Client: What surface of the target does the binder cover?

Consultant: The target is fungal cofilin, an actin-binding protein. The 73-residue minibinder pairs a strand with the edge of its sheet and lays a helix over the largely hydrophobic surface on either side. All structures and outcomes here are computed, and none has been measured in the laboratory.

Client: This is the target sequence: MSRSGVAVASDCVTTFEELKLRKSSRYIIYKLNETKTQIVVDKASTETDYEAFLTDLPENDCRWAVYDFAYKLSEGEGERNKIVFISWSPDNAPVRV

And this is the starting binder: HLTFEQIIQRLVEIPEANAGKGGFIVVIVLAEHDHILREVTFPASMLKRLPKRIDRTVKEVDREEQARRLLNQ

Predicted structure:
Amino acid sequence: MSRSGVAVASDCVTTFEELKLRKSSRYIIYKLNETKTQIVVDKASTETDYEAFLTDLPENDCRWAVYDFAYKLSEGEGERNKIVFISWSPDNAPVRV
Amino acid sequence: HLTFEQIIQRLVEIPEANAGKGGFIVVIVLAEHDHILREVTFPASMLKRLPKRIDRTVKEVDREEQARRLLNQ
């Protein structure tokens, strides 16, 4: 059961699993639904440019995200990935009670 | 071992606890065996430069995981 009083919609889990297991997207953005009772998928994207992710985040509302982050341990080595979770809480976001 | 839902719930709870304290970004990186949870908080103004900070963090986790594997051989 949710400790915050907010449920996670089942498609959030499904979309995450597809990213993790099939690399179906590079990042997923989640939002609260209109009644602020559930976390739902806002967008899933295959764009690799971080600027696309920035454009998808609103200036005045909270979002949560999963990002399949690419990196190299040293120059010349192959690319590695780690899944990171990001919480975006801008100054002007409404606070959920 | 944290599930996806547990991680999301954790992140949803953080803004509620920090109401009125200015904007934040929280980044969570899971270690390979779910024994190390790396959680780092940044000011919201860091958003554009966040990839450099995430890059550092994931490399640190990666090196820690490799070191633990070598110690356990």
């Amino acid at each position: 059961m949710s400790r915050s009083g907010v449920a996670v919609a089942s498609d959030c889990v499904t979309t995450f699993e597809e990213l993790k297991l099939r690399k179906s997207s590079r990042y997923i953005i989640y939002k609260l639904n209109e009644t602020k009772t559930q976390i739902v998928v806002d967008k899933a994207s295959t764009e690799t440019d971080y600027e696309a992710f920035l454009t998808d985040l609103p200036e005045n509302d909270c979002r949560w995200a999963v990002y399949d982050f690419a990196y190299k341990l040293s120059e010349g080595e192959g690319e590695r990935n780690k899944i990171v979770f990001i919480s975006w809480s801008p100054d002007n976001a409404p606070v959920r009670v | 071992h944290l599930t996806f839902e547990q991680i999301i719930q954790r992140l949803v709870e953080i803004p509620e606890a920090n109401a009125g304290k200015g904007g934040f970004i929280v980044v969570i990186v899971l270690a390979e065996h779910d024994h190390i949870l790396r959680e780092v908080t940044f000011p919201a103004s860091m958003l554009k430069r966040l990839p450099k900070r995430i890059d550092r963090t994931v490399k640190e986790v990666d090196r820690e995981e490799q070191a633990r594997r070598l110690l356990n051989q």

Each mutant is built on, and compared with, the best design so far, the template. What happens with F4Y+L47E+P51I? Binder Phe4 sits among target Cys12, Val13, Phe16, Tyr30 and Phe85. Binder Leu47 meets target Leu54, Leu57 and Trp88, and binder Pro51 meets target Tyr50 and Phe69.

Consultant: It ranks worse. Tyr4 keeps only target Phe16 and Glu47 only target Trp88, while Ile51 adds target Leu54. Polar groups probably suit those two hydrophobic patches poorly, though no edit is isolated.

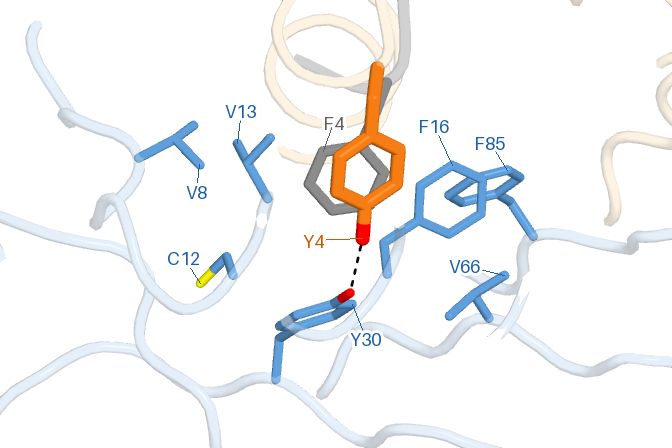
F4Y near target Phe16, Tyr30 and Phe85, with the old side chain gray, the new one orange and target residues blue. Here and below, any dashes link polar atoms that lie close in one sampled model; a bond that most other predictions lack is treated as absent in the text.

Client: And P15H+I25Q+V61E? Binder Pro15 grazes target Ser87 and Ser89, Ile25 rests on target Trp88, and Val61 on target Lys82.

Consultant: Predicted affinity is far lower. His15 and Gln25 hydrogen-bond to target Ser89, and Glu61 forms a salt bridge with target Lys82. However, binder Phe24, Val26 and Ile28 lose their backbone bonds to the target's sheet. That disruption likely outweighs the gains.

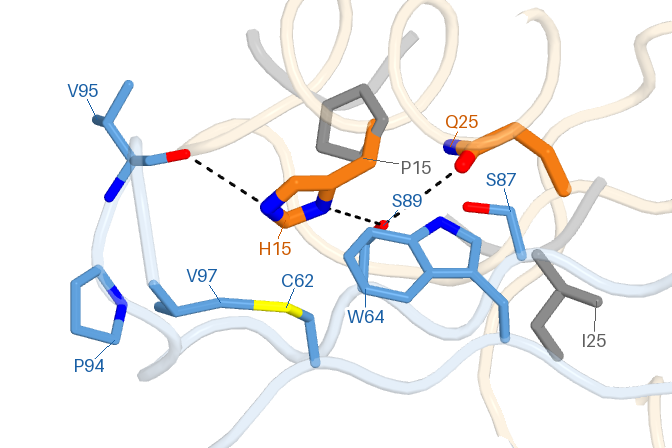
P15H and I25Q with target Trp64, Ser87 and Ser89.

Client: What about P15S alone, replacing that same loosely touching proline?

Consultant: This mutant ranks better and becomes the template. Ser15, in the first helix, hydrogen-bonds to target Trp64, Ser87 and Ser89. A small hydroxyl seems to satisfy this polar spot without disturbing the strand pairing.

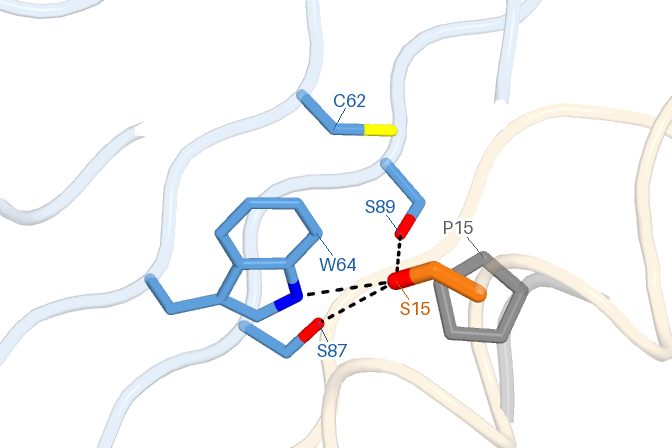
P15S with target Cys62, Trp64, Ser87 and Ser89.

Client: How does P51E fare, where the second helix meets target Tyr50 and Phe69?

Consultant: It is predicted to be harmless but brings no gain, so the template stays. Glutamate lies against the same rings, presumably through its methylene groups.

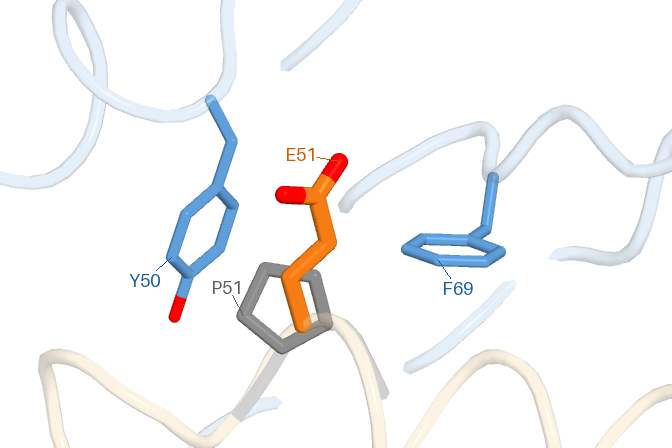
P51E beside target Tyr50 and Phe69.

Client: Take I8L+L11N+R63K. Binder Ile8 contacts target Tyr30, Ile39 and Phe85, Leu11 contacts target Phe85 and Ser87, and Arg63 brushes target Leu73.

Consultant: Computed binding goes down. Leu8 adds target Cys12, Asn11 keeps only target Phe85, and Lys63 has no lasting partner. Binder Phe4 shifts from target Cys12, Val13 and Phe85 to Val66. The first helix appears to repack, but the contacts don't reveal which edit is costly.

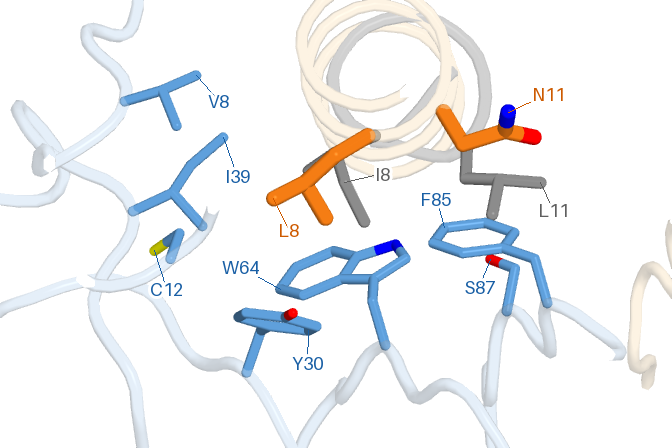
I8L and L11N with target Tyr30, Ile39 and Phe85.

Client: What does V12A do? That valine nestles against target Val6, Ile39 and Trp64.

Consultant: It is predicted to be harmful. Alanine only skims target Trp64, so in this template it is probably too short to fill the hydrophobic space.

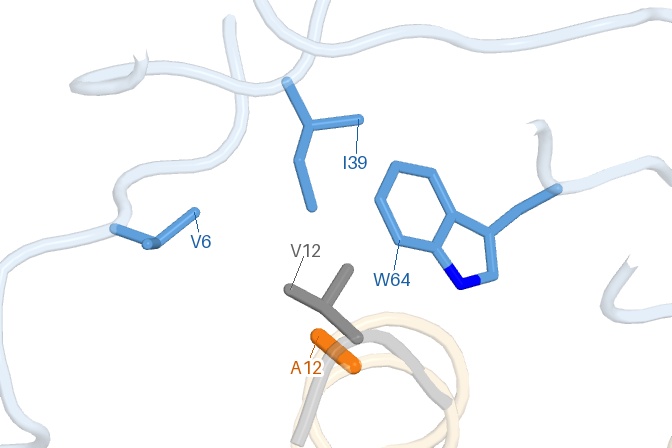
V12A with target Val6, Ile39 and Trp64.

Client: And E16L+A19L+P51E? Binder Glu16 forms a salt bridge with target Arg96, Ala19 touches target Val95, and Pro51 lies on target Tyr50 and Phe69.

Consultant: It ranks about the same and isn't kept. Leu16 trades the salt bridge for faint contact with target Val6 and Leu32, while Leu19 and Glu51 retain their positions' partners. A loss and a gain could be cancelling.

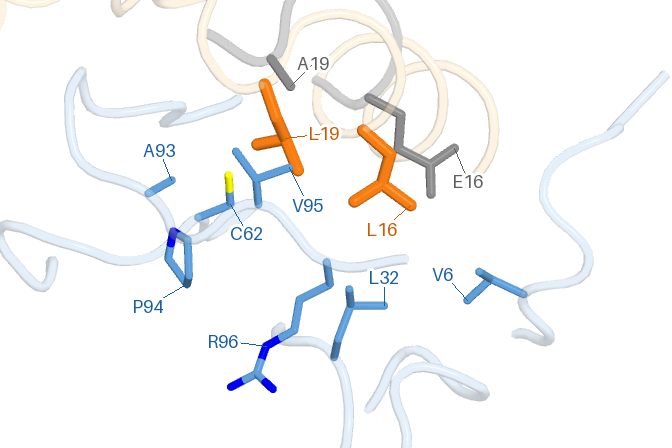
E16L and A19L with target Leu32, Val95 and Arg96.

Client: What about L11N+A19L+P51E? Binder Leu11 touches target Phe85 and Ser87, with the other two as just described.

Consultant: This is expected to be a stronger binder, and all three edits join P15S in the template. Asn11 keeps target Phe85, Leu19 target Val95, and Glu51 both target rings. Binder Val12 and Glu16 now reach target Leu32, and binder Phe4 shifts toward target Val66. Yet the same shifts accompany I8L+L11N+R63K, so contacts don't explain the gain, and the credit goes to the combination.

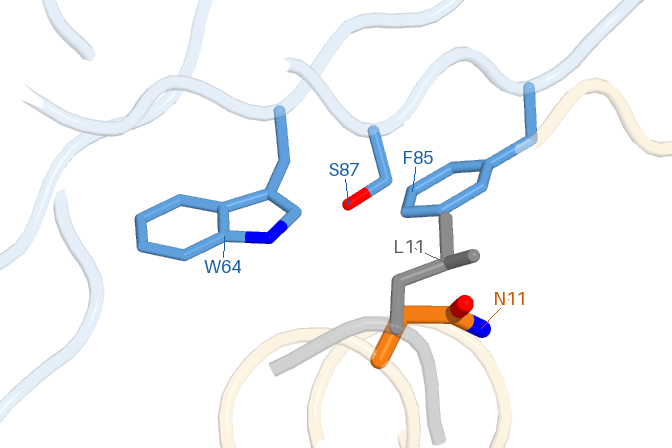
L11N with target Trp64, Phe85 and Ser87.

Client: How about I28L? This strand residue meets target Phe85 through both backbone and side chain.

Consultant: Predicted affinity is essentially unchanged, and the template stays. Leucine preserves both interactions, which suggests that either branching pattern fits.

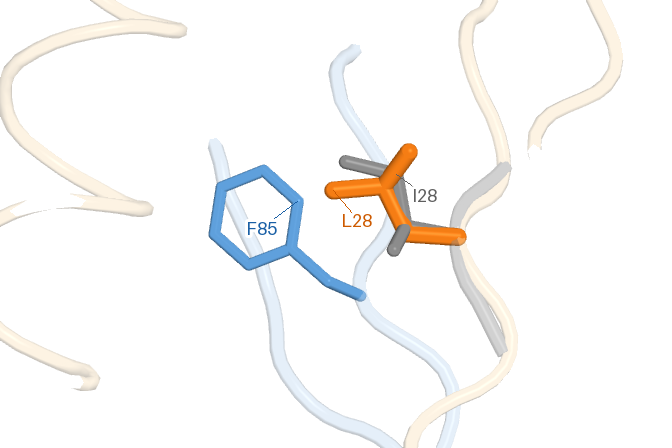
I28L against target Phe85.

Client: And V58R? Binder Val58 sits against target Phe69, Tyr71 and Lys82.

Consultant: It ranks worse. Arg58 retains target Tyr71 and Lys82, but both it and binder Asp55 lose target Phe69. A long cation probably fits badly between aromatic rings and a lysine.

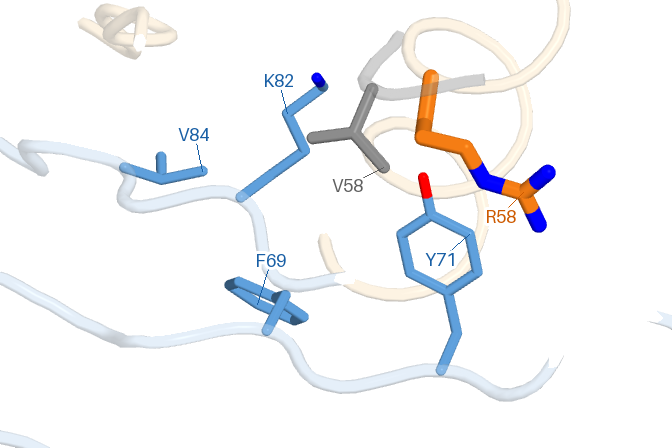
V58R with target Phe69, Tyr71 and Lys82.

Client: Consider L47I+E51M+I54E. Binder Leu47 touches target Leu54, Leu57 and Trp88, Glu51 touches target Tyr50 and Phe69, and binder Ile54 covers target Phe69, Val84 and Ile86.

Consultant: Computed binding goes down sharply. Met51 spreads over more hydrophobic surface, but Ile47 loses target Leu57. Binder Glu54 leaves target Val84 and Ile86 and forms a salt bridge with target Lys82. Putting a charge on that greasy sheet is a plausible cause, though it isn't isolated.

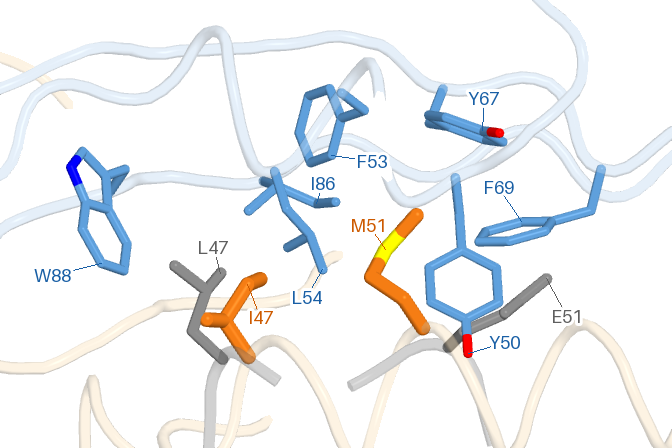
E51M and L47I with target Tyr50, Leu54, Phe69 and Trp88.

Client: What of E5K+V12A+D62E? Binder Glu5 touches target Val8, and Val12 touches target Leu32, Ile39 and Trp64. Binder Asp62 hydrogen-bonds to target Tyr71 and pairs with target Arg80.

Consultant: It ranks about level with the template, which stays. Lys5 and Glu62 preserve those contacts. Ala12 loses target Leu32 but still reaches Ile39 and Trp64, perhaps explaining why alanine is tolerated in this setting.

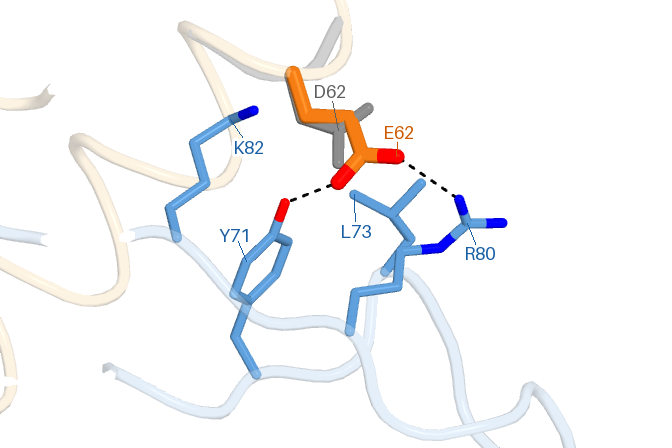
D62E with target Tyr71, Leu73 and Arg80.

Client: And E51A, at the glutamate lying on target Tyr50 and Phe69?

Consultant: Computed binding holds steady, and Glu51 remains. Alanine touches only target Tyr50, so the longer side chain apparently contributes little by itself.

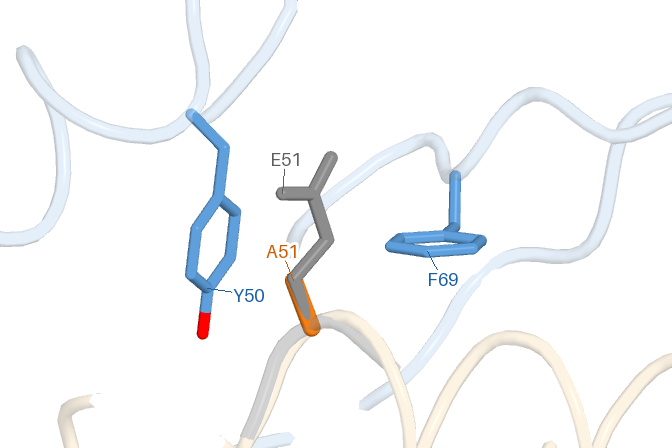
E51A beside target Tyr50 and Phe69.

Client: What does V27L do? That strand valine makes only glancing contact with target Val84 and Phe85.

Consultant: The edit is predicted to be harmless, though it isn't adopted. Leucine settles on target Val84, but binder Ile54 swaps target Ile86 for Tyr50, so packing may simply be redistributed.

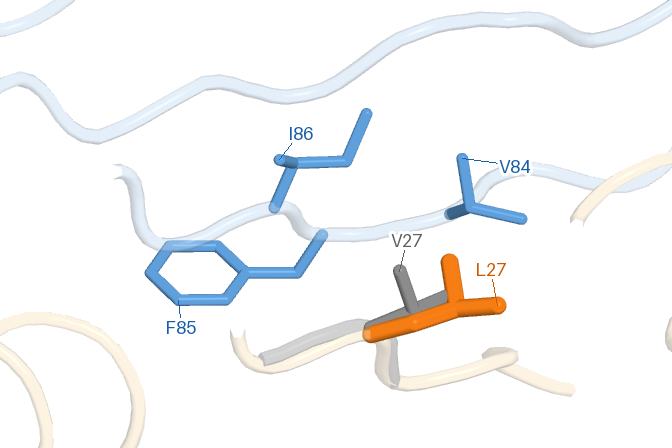
V27L with target Val84, Phe85 and Ile86.

Client: How does I7Y fare? Binder Ile7 leans on target Phe85.

Consultant: The mutant is expected to be a weaker binder. Tyrosine still touches target Phe85, so the contacts offer no clear reason. Its bulk or hydroxyl may be awkward there.

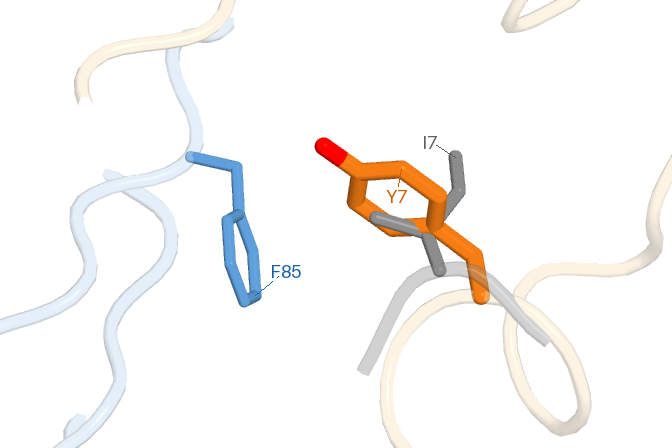
I7Y against target Phe85.

Client: And E16R+V29I+K48F? Binder Glu16 now touches target Leu32 and pairs with target Lys36. Val29 meets target Lys82, and Lys48 grazes target Leu54.

Consultant: Predicted affinity hardly moves, and the template stands. Arg16 hydrogen-bonds to the backbone of target Lys36, Ile29 adds target Val84, and Phe48 finds no stable partner. The salt bridge at binder position 16 again looks replaceable.

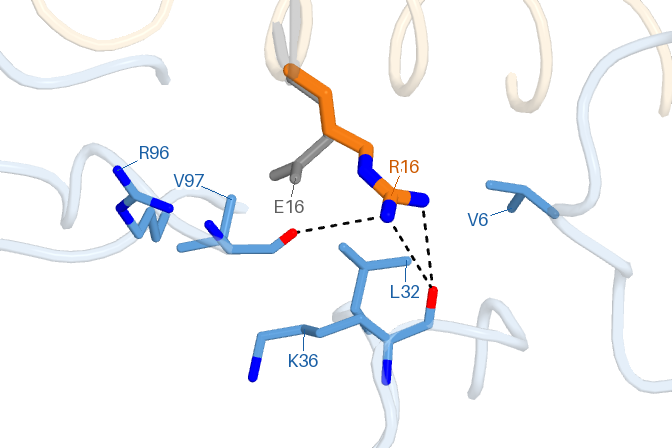
E16R with target Leu32, Lys36 and Arg96.

Client: What about V12A+I28M+L47A? Binder Val12 contacts target Leu32, Ile39 and Trp64, Ile28 contacts target Phe85, and Leu47 contacts target Leu54, Leu57 and Trp88.

Consultant: Together they are predicted to be harmful. Met28 preserves its contacts, but Ala12 loses target Leu32 and Ala47 loses both target leucines. Binder Ala44 also leaves target Trp88. Thinner hydrophobic packing is the likely cost.

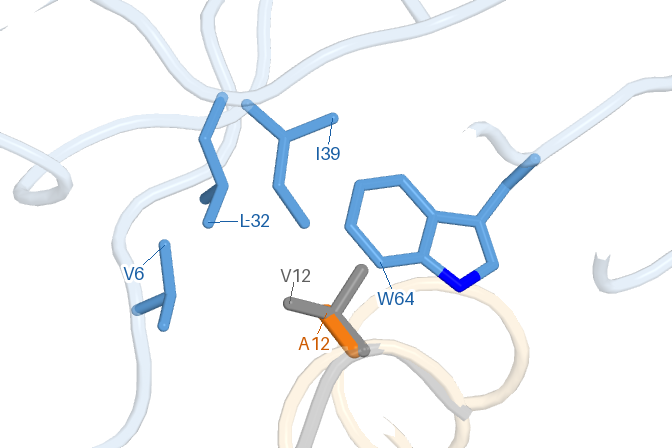
V12A with target Leu32, Ile39 and Trp64.

Client: And E5W+E65W+Q66W? Binder Glu5 touches target Val8, Glu65 forms a salt bridge with target Lys82, and Gln66 brushes target Arg80.

Consultant: It ranks worse. Trp5 spreads across target Val8, Cys12, Val13, Phe16 and Tyr30, but the other new tryptophans hold on to nothing on the target. The lost salt bridge and exposed rings may outweigh the extra packing.

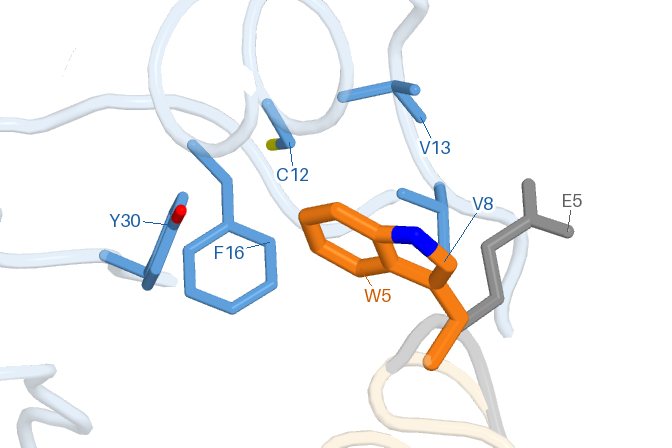
E5W with target Val8, Cys12, Val13, Phe16 and Tyr30.

Client: Which design is best overall?

Consultant: The one carrying L11N+P15S+A19L+P51E. It ranks better than the start, and its interface is predicted with confidence. Its sequence is: HLTFEQIIQRNVEISEANLGKGGFIVVIVLAEHDHILREVTFPASMLKRLEKRIDRTVKEVDREEQARRLLNQ

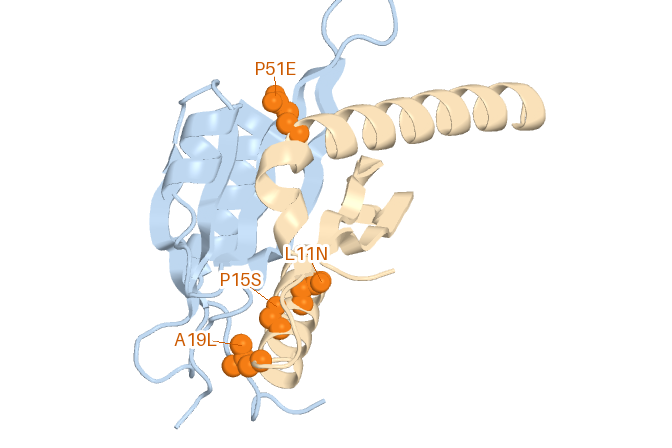
The final complex, with the target pale blue, the binder pale orange and side chains that differ from the start as orange spheres.

Client: So what does this target want from a binder?

Consultant: The predictions favor intact backbone pairing between binder positions 24, 26, 28 and 30 and target Ser89, Ser87, Phe85 and Ile83. Beside it they favor a small hydrogen-bonding side chain at binder position 15, where serine is the only edit predicted to help on its own.

They also favor hydrophobic side chains on both helices. Binder Phe4, Ile7, Ile8 and Val12 cover the face around target Tyr30, Ile39 and Phe85. Binder Leu47, Ile54 and Val58 cover the face around target Phe69, Ile86 and Trp88. At the rim, acids at binder positions 62 and 65 complement target Arg80 and Lys82. Binder Asn11, Leu19 and Glu51 are favored as a set, though position 51 tolerates change, as do 16, 27 and 28.

The predictions argue against disturbing the strand pairing, placing tyrosine at binder position 7 or arginine at 58, and, depending on context, shrinking Val12. Less certainly, since the edits come in groups, they argue against charge at binder positions 47 and 54, alanine at 47, and large aromatics on the charged rim. A new salt bridge or a broader contact is unlikely to pay if it costs the pairing and packing already in place.